A binder for this site on a Streptomycetaceae tail assembly chaperone faces a mixed chemical problem. The target's helices expose hydrophobic side chains among charged ones, and covering the former risks cutting the latter off from water.

The target sequence is: MTTLDFANLKAEAERKHAGKGMPFIAKSGKKVRLRRIEALPGGDLKTVLALLDLVQSEKVSNEKRIDAMSALLVAVASDKKAMRESVDALPLEQAMVVVERWMEGAAPGEASA

The starting binder is a nanobody: QVQLQESGGGLVQPGGSLRLSCAASGRTFSSYAMSWFRQAPGKEREFVAVASRLSGLTFYADSVQGRFTVSRDDAKNTVYLQMNSLKPEDTAVYYCAILEVDPDLEFTEYWGQGTQVTVSA

Here is the predicted structure of the unmutated complex.
């Protein structure tokens, strides 16, 4: 039985989730990984779970929807700065495409159509 | 005041099934996802499943994909977790949660008290 410490737990999580997630090429050309829900640290996970319905809501303004989409995509990104810069340069429709593609890959077996 | 109450936990043999329920009371949420988390002794609480309200989308952790099904009955403000093909590693306290953030950045968490699931021969 191994003593639990933060560094060991973090390293194990990184090994477990290596290579998973949706690849995304940022505005800068940098490779960013949009992580699966189970790979997220707790704060990022809570952000995503809180935003799932808001990003899809037709009852909020487009400004609020794009803010929610930006927050969700930054929360799942392996490189948050690169992701923020990319999403800030996208119109709502294109940001939604990224969100929808991520949702299709976040839980294999739910994305079908 | 919002309350979440889980039920349906218990002791089951490997390969068995359980169905968890979580009833929300106190107010109606206009736009929210209902989530399941679990925590085994000595481990951090981990995500299990989420059911989106508006789109009906569900997401699952890899460890439960294909074995667990989350569903909701919005008329009863209740979410369910059907757990099939249970394994000893599924042993944990299972928690229901509603996590909200509004556009003005107020983050609110609602958690149930948990229900114990034990899978052993």

Every structure and binding effect described here is computed, not measured. Numbering runs sequentially along each chain, without an antibody scheme. Each trial mutates the best binder so far, called the incumbent.

## Trial 1: positions 54 and 59

Changing L to F at position 54 and F to L at position 59, both in CDR2, gives a predicted loss. In the incumbent, L54 touches target D53 and S57, while F59 covers target I37, L52, M103, A106 and A107. The variant cannot be placed reliably, so its contacts offer no explanation, and both mutations are dropped.

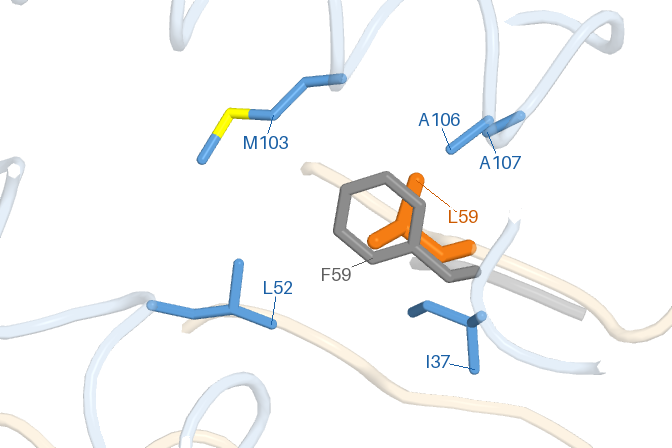
F to L at position 59, with the old side chain gray, the new one orange, and target I37, L52, M103, A106 and A107 blue. Throughout, dashed lines are the polar contacts of just the one model drawn; the text follows the consensus of the predictions, so the two can differ.

## Trial 2: positions 58 and 99

With T to R at position 58 and L to F at position 99, the design is predicted to bind better and becomes the incumbent. In CDR2, T58 hydrogen-bonds to target E110, which arginine only grazes. In CDR3, F99 meets the same target residues as leucine: K46, L49 and A50. The ring may cover them more fully, but neither mutation is tested alone.

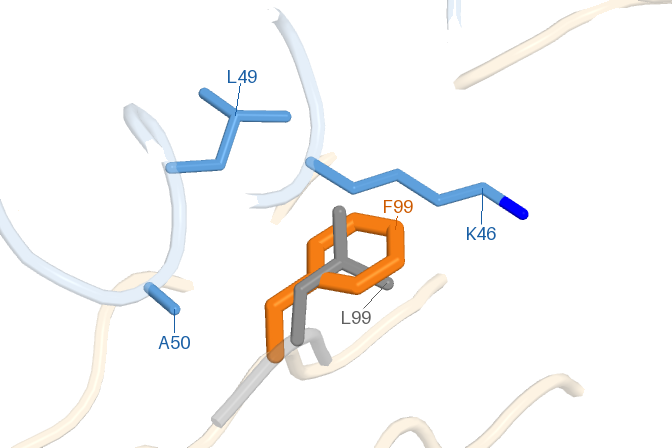
L to F at position 99, beside target K46, L49 and A50.

## Trial 3: position 102

D to S at position 102 leaves predicted binding about the same and is not kept. Neither residue at this CDR3 position holds a steady contact with the target, which may be why removing the charge matters little.

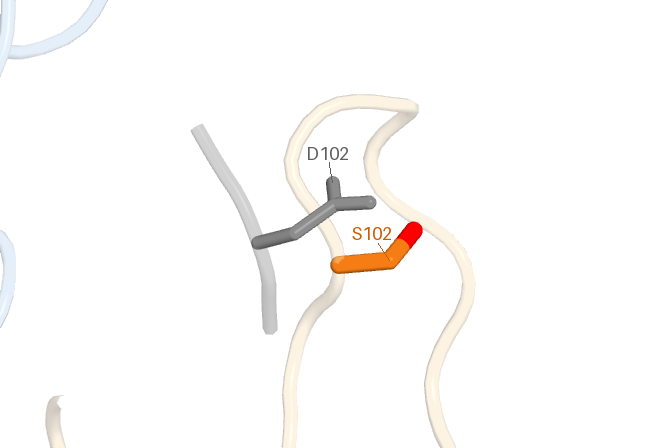
D to S at position 102, with no target residue near enough to draw.

## Trial 4: position 59

F to E at position 59 comes out ahead in the prediction and is carried forward. The ring's contacts with target L52, A106 and A107 disappear. Glutamate still rests against target I37, and adds a hydrogen bond to that residue's backbone and a salt bridge to target R36. At this edge of the hydrophobic patch, matched polar partners seem worth more than nonpolar coverage.

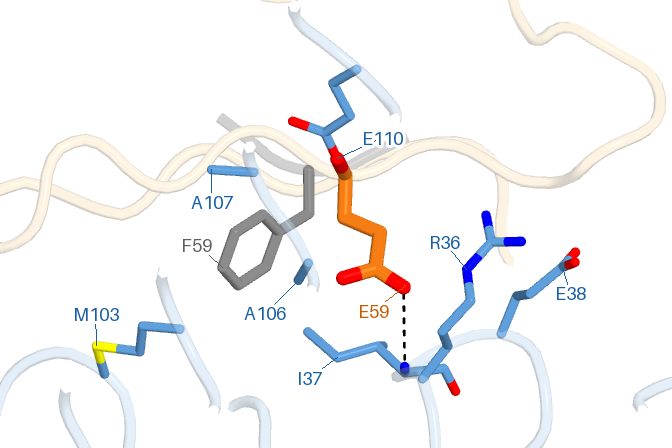
F to E at position 59, among target residues including R36, I37, E38 and A106.

## Trial 5: position 30

The prediction hardly moves for S to H at position 30, so the incumbent stays. This CDR1 serine only brushes target K59, whereas histidine reaches target L54 and V60. Meanwhile, binder V101 loses contact with target A50 and L51, so gains and losses may cancel.

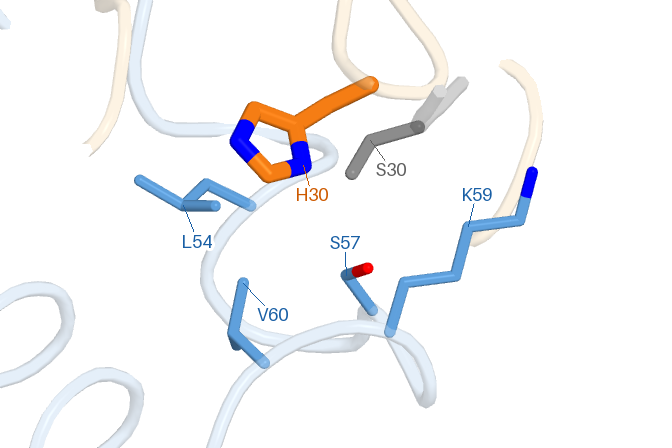
S to H at position 30, near target L54, S57, K59 and V60.

## Trial 6: positions 52 and 99

Together, S to G at position 52 and F to Y at position 99 bring a large predicted loss and are discarded. CDR2 position 52 has little target contact either way, and tyrosine keeps phenylalanine's contacts with target K46, L49 and A50. Glycine might loosen the loop, or the added hydroxyl might be costly to bury; the contacts do not settle it.

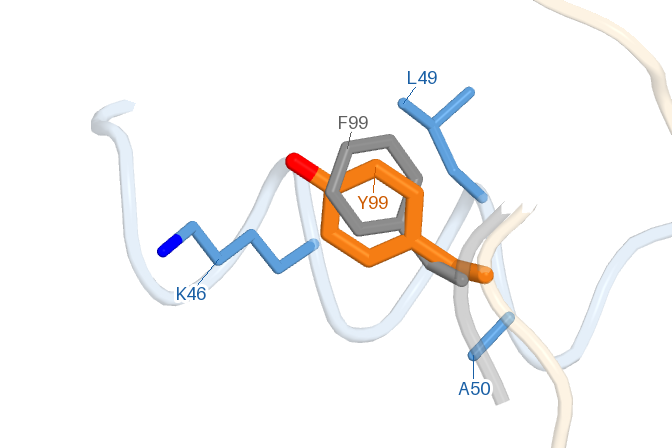
F to Y at position 99, beside target K46, L49 and A50.

## Trial 7: position 57

L to F at position 57 yields a predicted gain and a new incumbent. At this CDR2 position, leucine touches only target M103. Phenylalanine also reaches target I37, L52, W102 and A106, much of the patch that binder F59 once covered. The broad ring plausibly shields this hydrophobic surface from water, and binder E59 gains a hydrogen bond to the backbone of target E38.

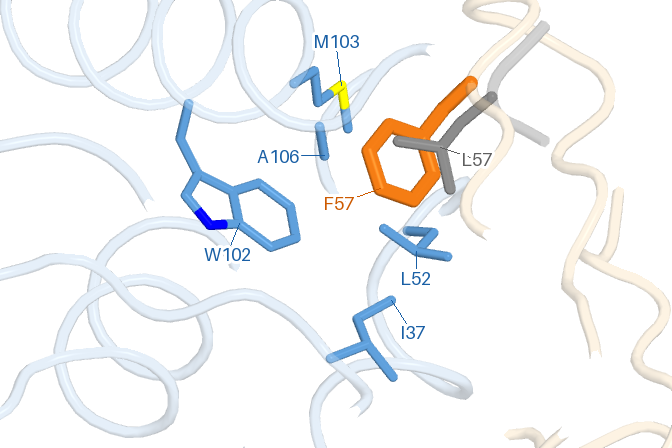
L to F at position 57, with target I37, L52, W102, M103 and A106.

## Trial 8: position 108

T to S at position 108 comes out about level in the prediction and is not adopted. Neither CDR3 residue steadily engages the target, so the lost methyl group probably does little at the interface.

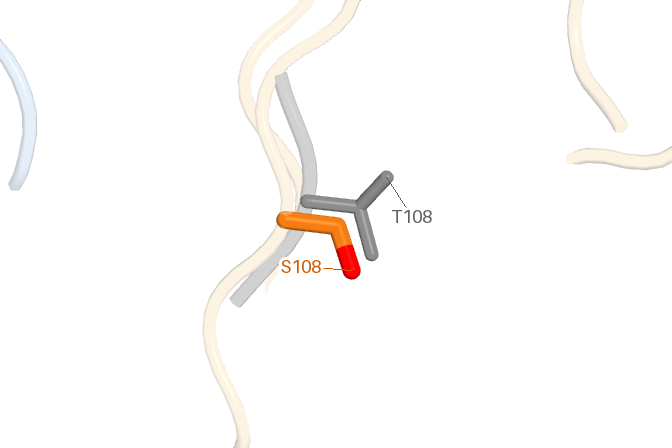
T to S at position 108, with no target residue within drawing distance.

## Trial 9: position 54

After L to R at position 54, the design is predicted to bind worse, and leucine stays. Arginine preserves the contacts with target D53 and Q56 and adds target S57. However, it brings positive charge close to target K59, and repulsion may outweigh the extra contact.

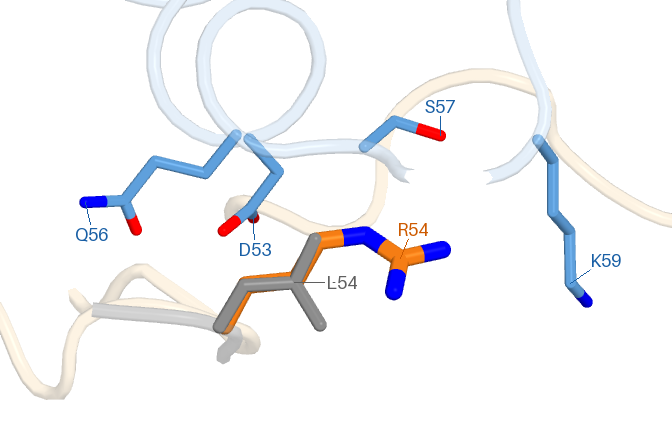
L to R at position 54, near target D53, Q56, S57 and K59.

## Trial 10: positions 50 and 57

Combining V to F at position 50 with F to L at position 57 comes out far behind in the prediction, and neither is kept. In CDR2, F50 touches target L49 and L52, just as valine does, while L57 retains only target L52 from the ring's patch. Losing that coverage probably hurts, given trial 7, and bulk at position 50 may add to the cost.

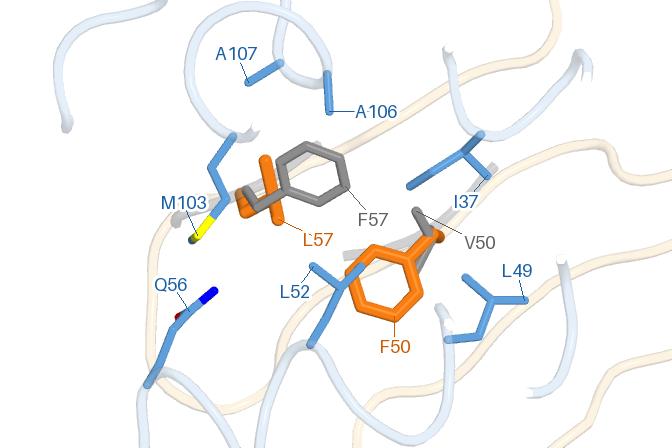
V to F at position 50 and F to L at position 57, with target residues including I37, L49, L52 and M103.

## Trial 11: position 50

On its own, V to Y at position 50 produces a large predicted loss, so valine remains. Tyrosine still meets target L49 and L52, but binder S31 and Y32 lose their hydrogen bonds to target D53. Those bonds also vanish in trial 8, where others replace them with little net effect. A reasonable inference is that a ring is too large here and shifts the fit.

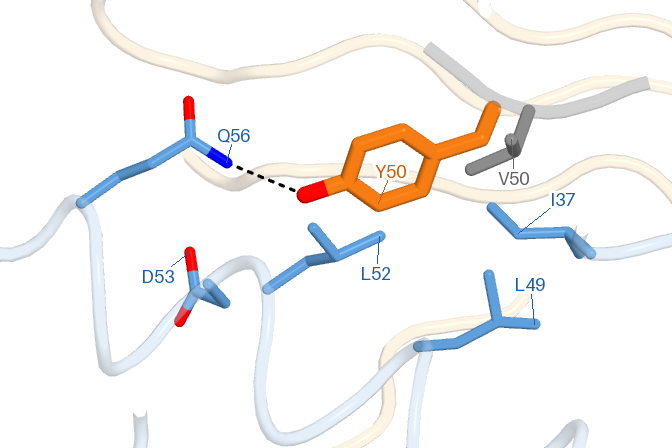
V to Y at position 50, with target residues including L49, L52 and D53.

## Trial 12: positions 59 and 100

A variant with E to I at position 59 and E to L at position 100 is predicted to bind far worse and is set aside. Isoleucine lies against target I37, A106 and A107, but gives up the salt bridge to target R36 and the hydrogen bonds to the target backbone. CDR3 position 100 only skims target A50 in either form. Position 59 is the likelier cause, although the pairing leaves this unproven.

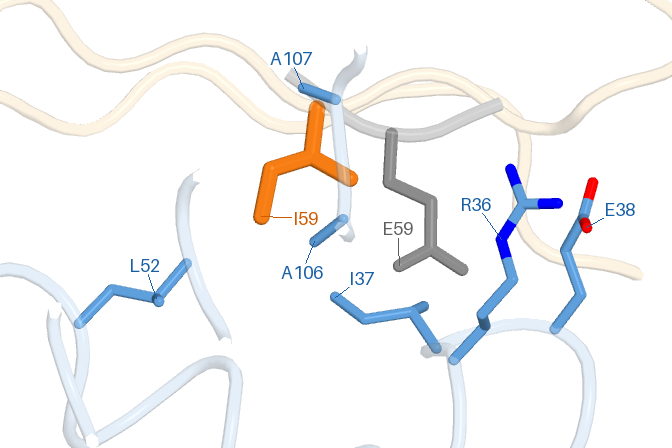
E to I at position 59, with target residues including R36, I37 and E38.

## Trial 13: position 109

E to W at position 109 falls far behind in the prediction and is rejected. Both CDR3 side chains lie against target K46, but only glutamate forms a salt bridge with it. A larger surface apparently cannot replace that charge pairing.

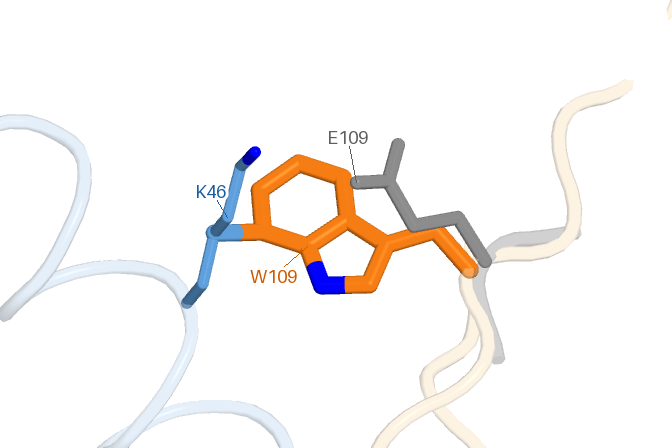
E to W at position 109, beside target K46.

## Trial 14: position 58

R to F at position 58 is a predicted loss, so arginine stays. Arginine makes only glancing contact with target A107, and phenylalanine finds no lasting partner. These contacts explain little, though an exposed position may suit a polar residue better.

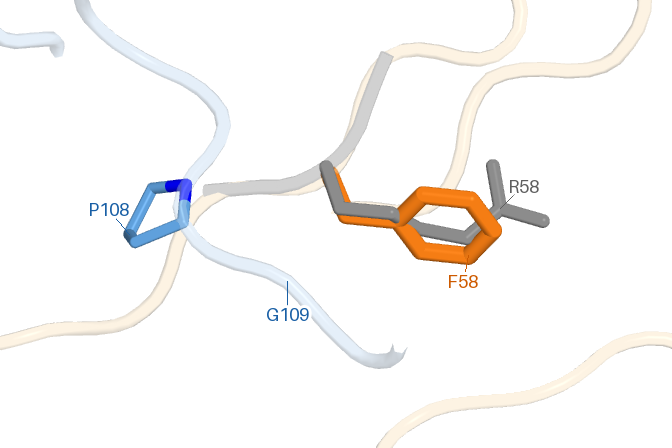
R to F at position 58, near target P108 and G109.

## Trial 15: position 57

Predicted binding is essentially unchanged by F to Y at position 57, and the incumbent stands. Tyrosine keeps target L52, W102 and M103, trading target I37 and A106 for A107. The patch seems to accept either ring.

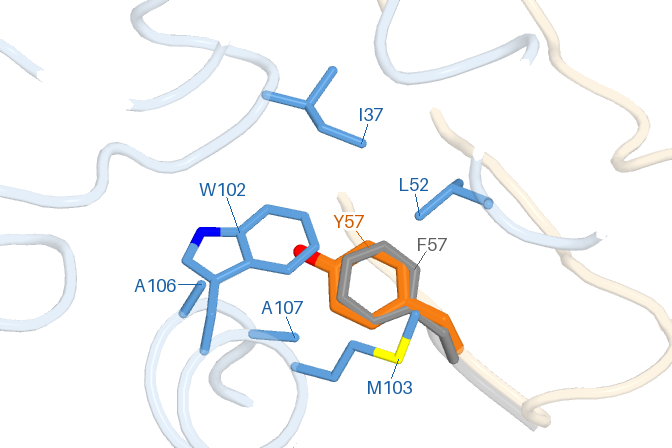
F to Y at position 57, with target I37, L52, W102, M103, A106 and A107.

## Trial 16: position 33

A to H at position 33 leads to a large predicted loss and is not retained. This CDR1 alanine sits against target L52. Histidine keeps that contact and adds hydrogen bonds with target L49 and D53, but binder V50 loses target L52, and binder R53 loses its backbone bond to target D53. The larger residue may displace its neighbors.

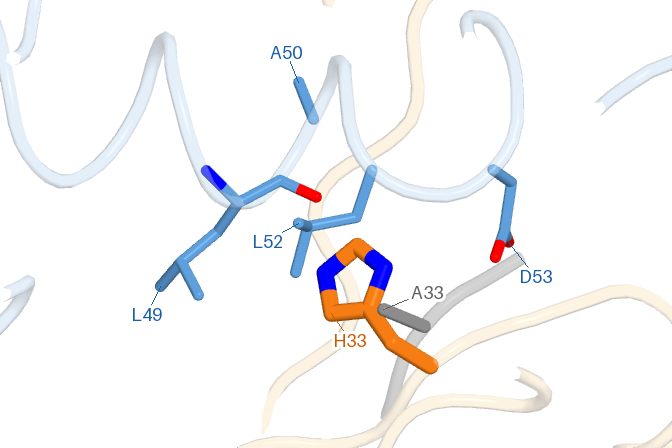
A to H at position 33, with target L49, A50, L52 and D53.

## Trial 17: positions 35 and 99

S to D at position 35 with F to L at position 99 is predicted to bind far worse, leaving the incumbent in place. Beforehand, S35 in CDR1 lightly touches target L49, and F99 covers target K46, L49 and A50. The variant has no dependable modelled placement. Charge beside a hydrophobic residue or loss of the ring could each contribute.

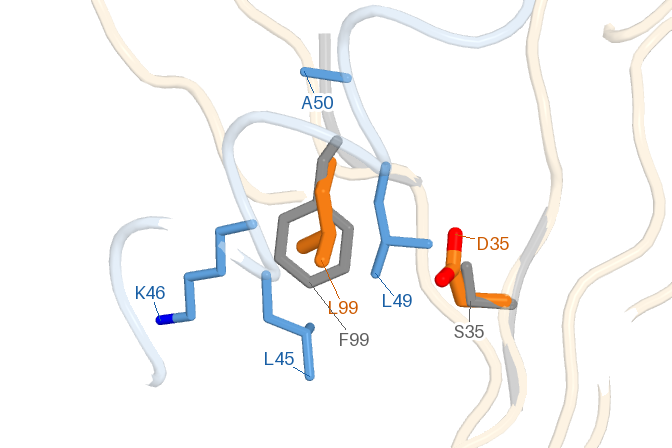
S to D at position 35 and F to L at position 99, overlaid on the earlier design's pose with target L45, K46, L49 and A50.

## What the predictions favor

The best design carries F57, R58, E59 and F99 from trials 2, 4 and 7. It is predicted to bind far better than the start, with moderate confidence in its modelled interface.

Its sequence is: QVQLQESGGGLVQPGGSLRLSCAASGRTFSSYAMSWFRQAPGKEREFVAVASRLSGFREYADSVQGRFTVSRDDAKNTVYLQMNSLKPEDTAVYYCAIFEVDPDLEFTEYWGQGTQVTVSA

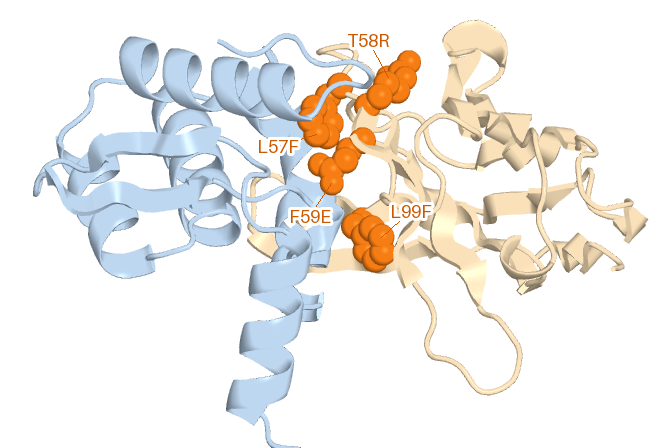
The final complex, with the target pale blue, the binder pale orange and the side chains changed from the start as orange spheres.

The predictions favor a hydrophobic center flanked by paired charges. Binder position 57 suits phenylalanine or tyrosine against target L52, W102 and M103. Position 99 appears to suit phenylalanine against target K46, L49 and A50, though it is only tested in paired mutations. At the edges, glutamates at binder positions 59 and 109 are favored opposite target R36 and K46, respectively. Framework F37 and F47 and several loop hydrogen bonds to target D53 also support the modelled interface.

The predictions also favor keeping binder A33 and V50 small, and arginine over phenylalanine at position 58. They argue against adding bulk where those small residues already fit, placing positive charge near target K59, or trading a salt bridge for hydrophobic contact.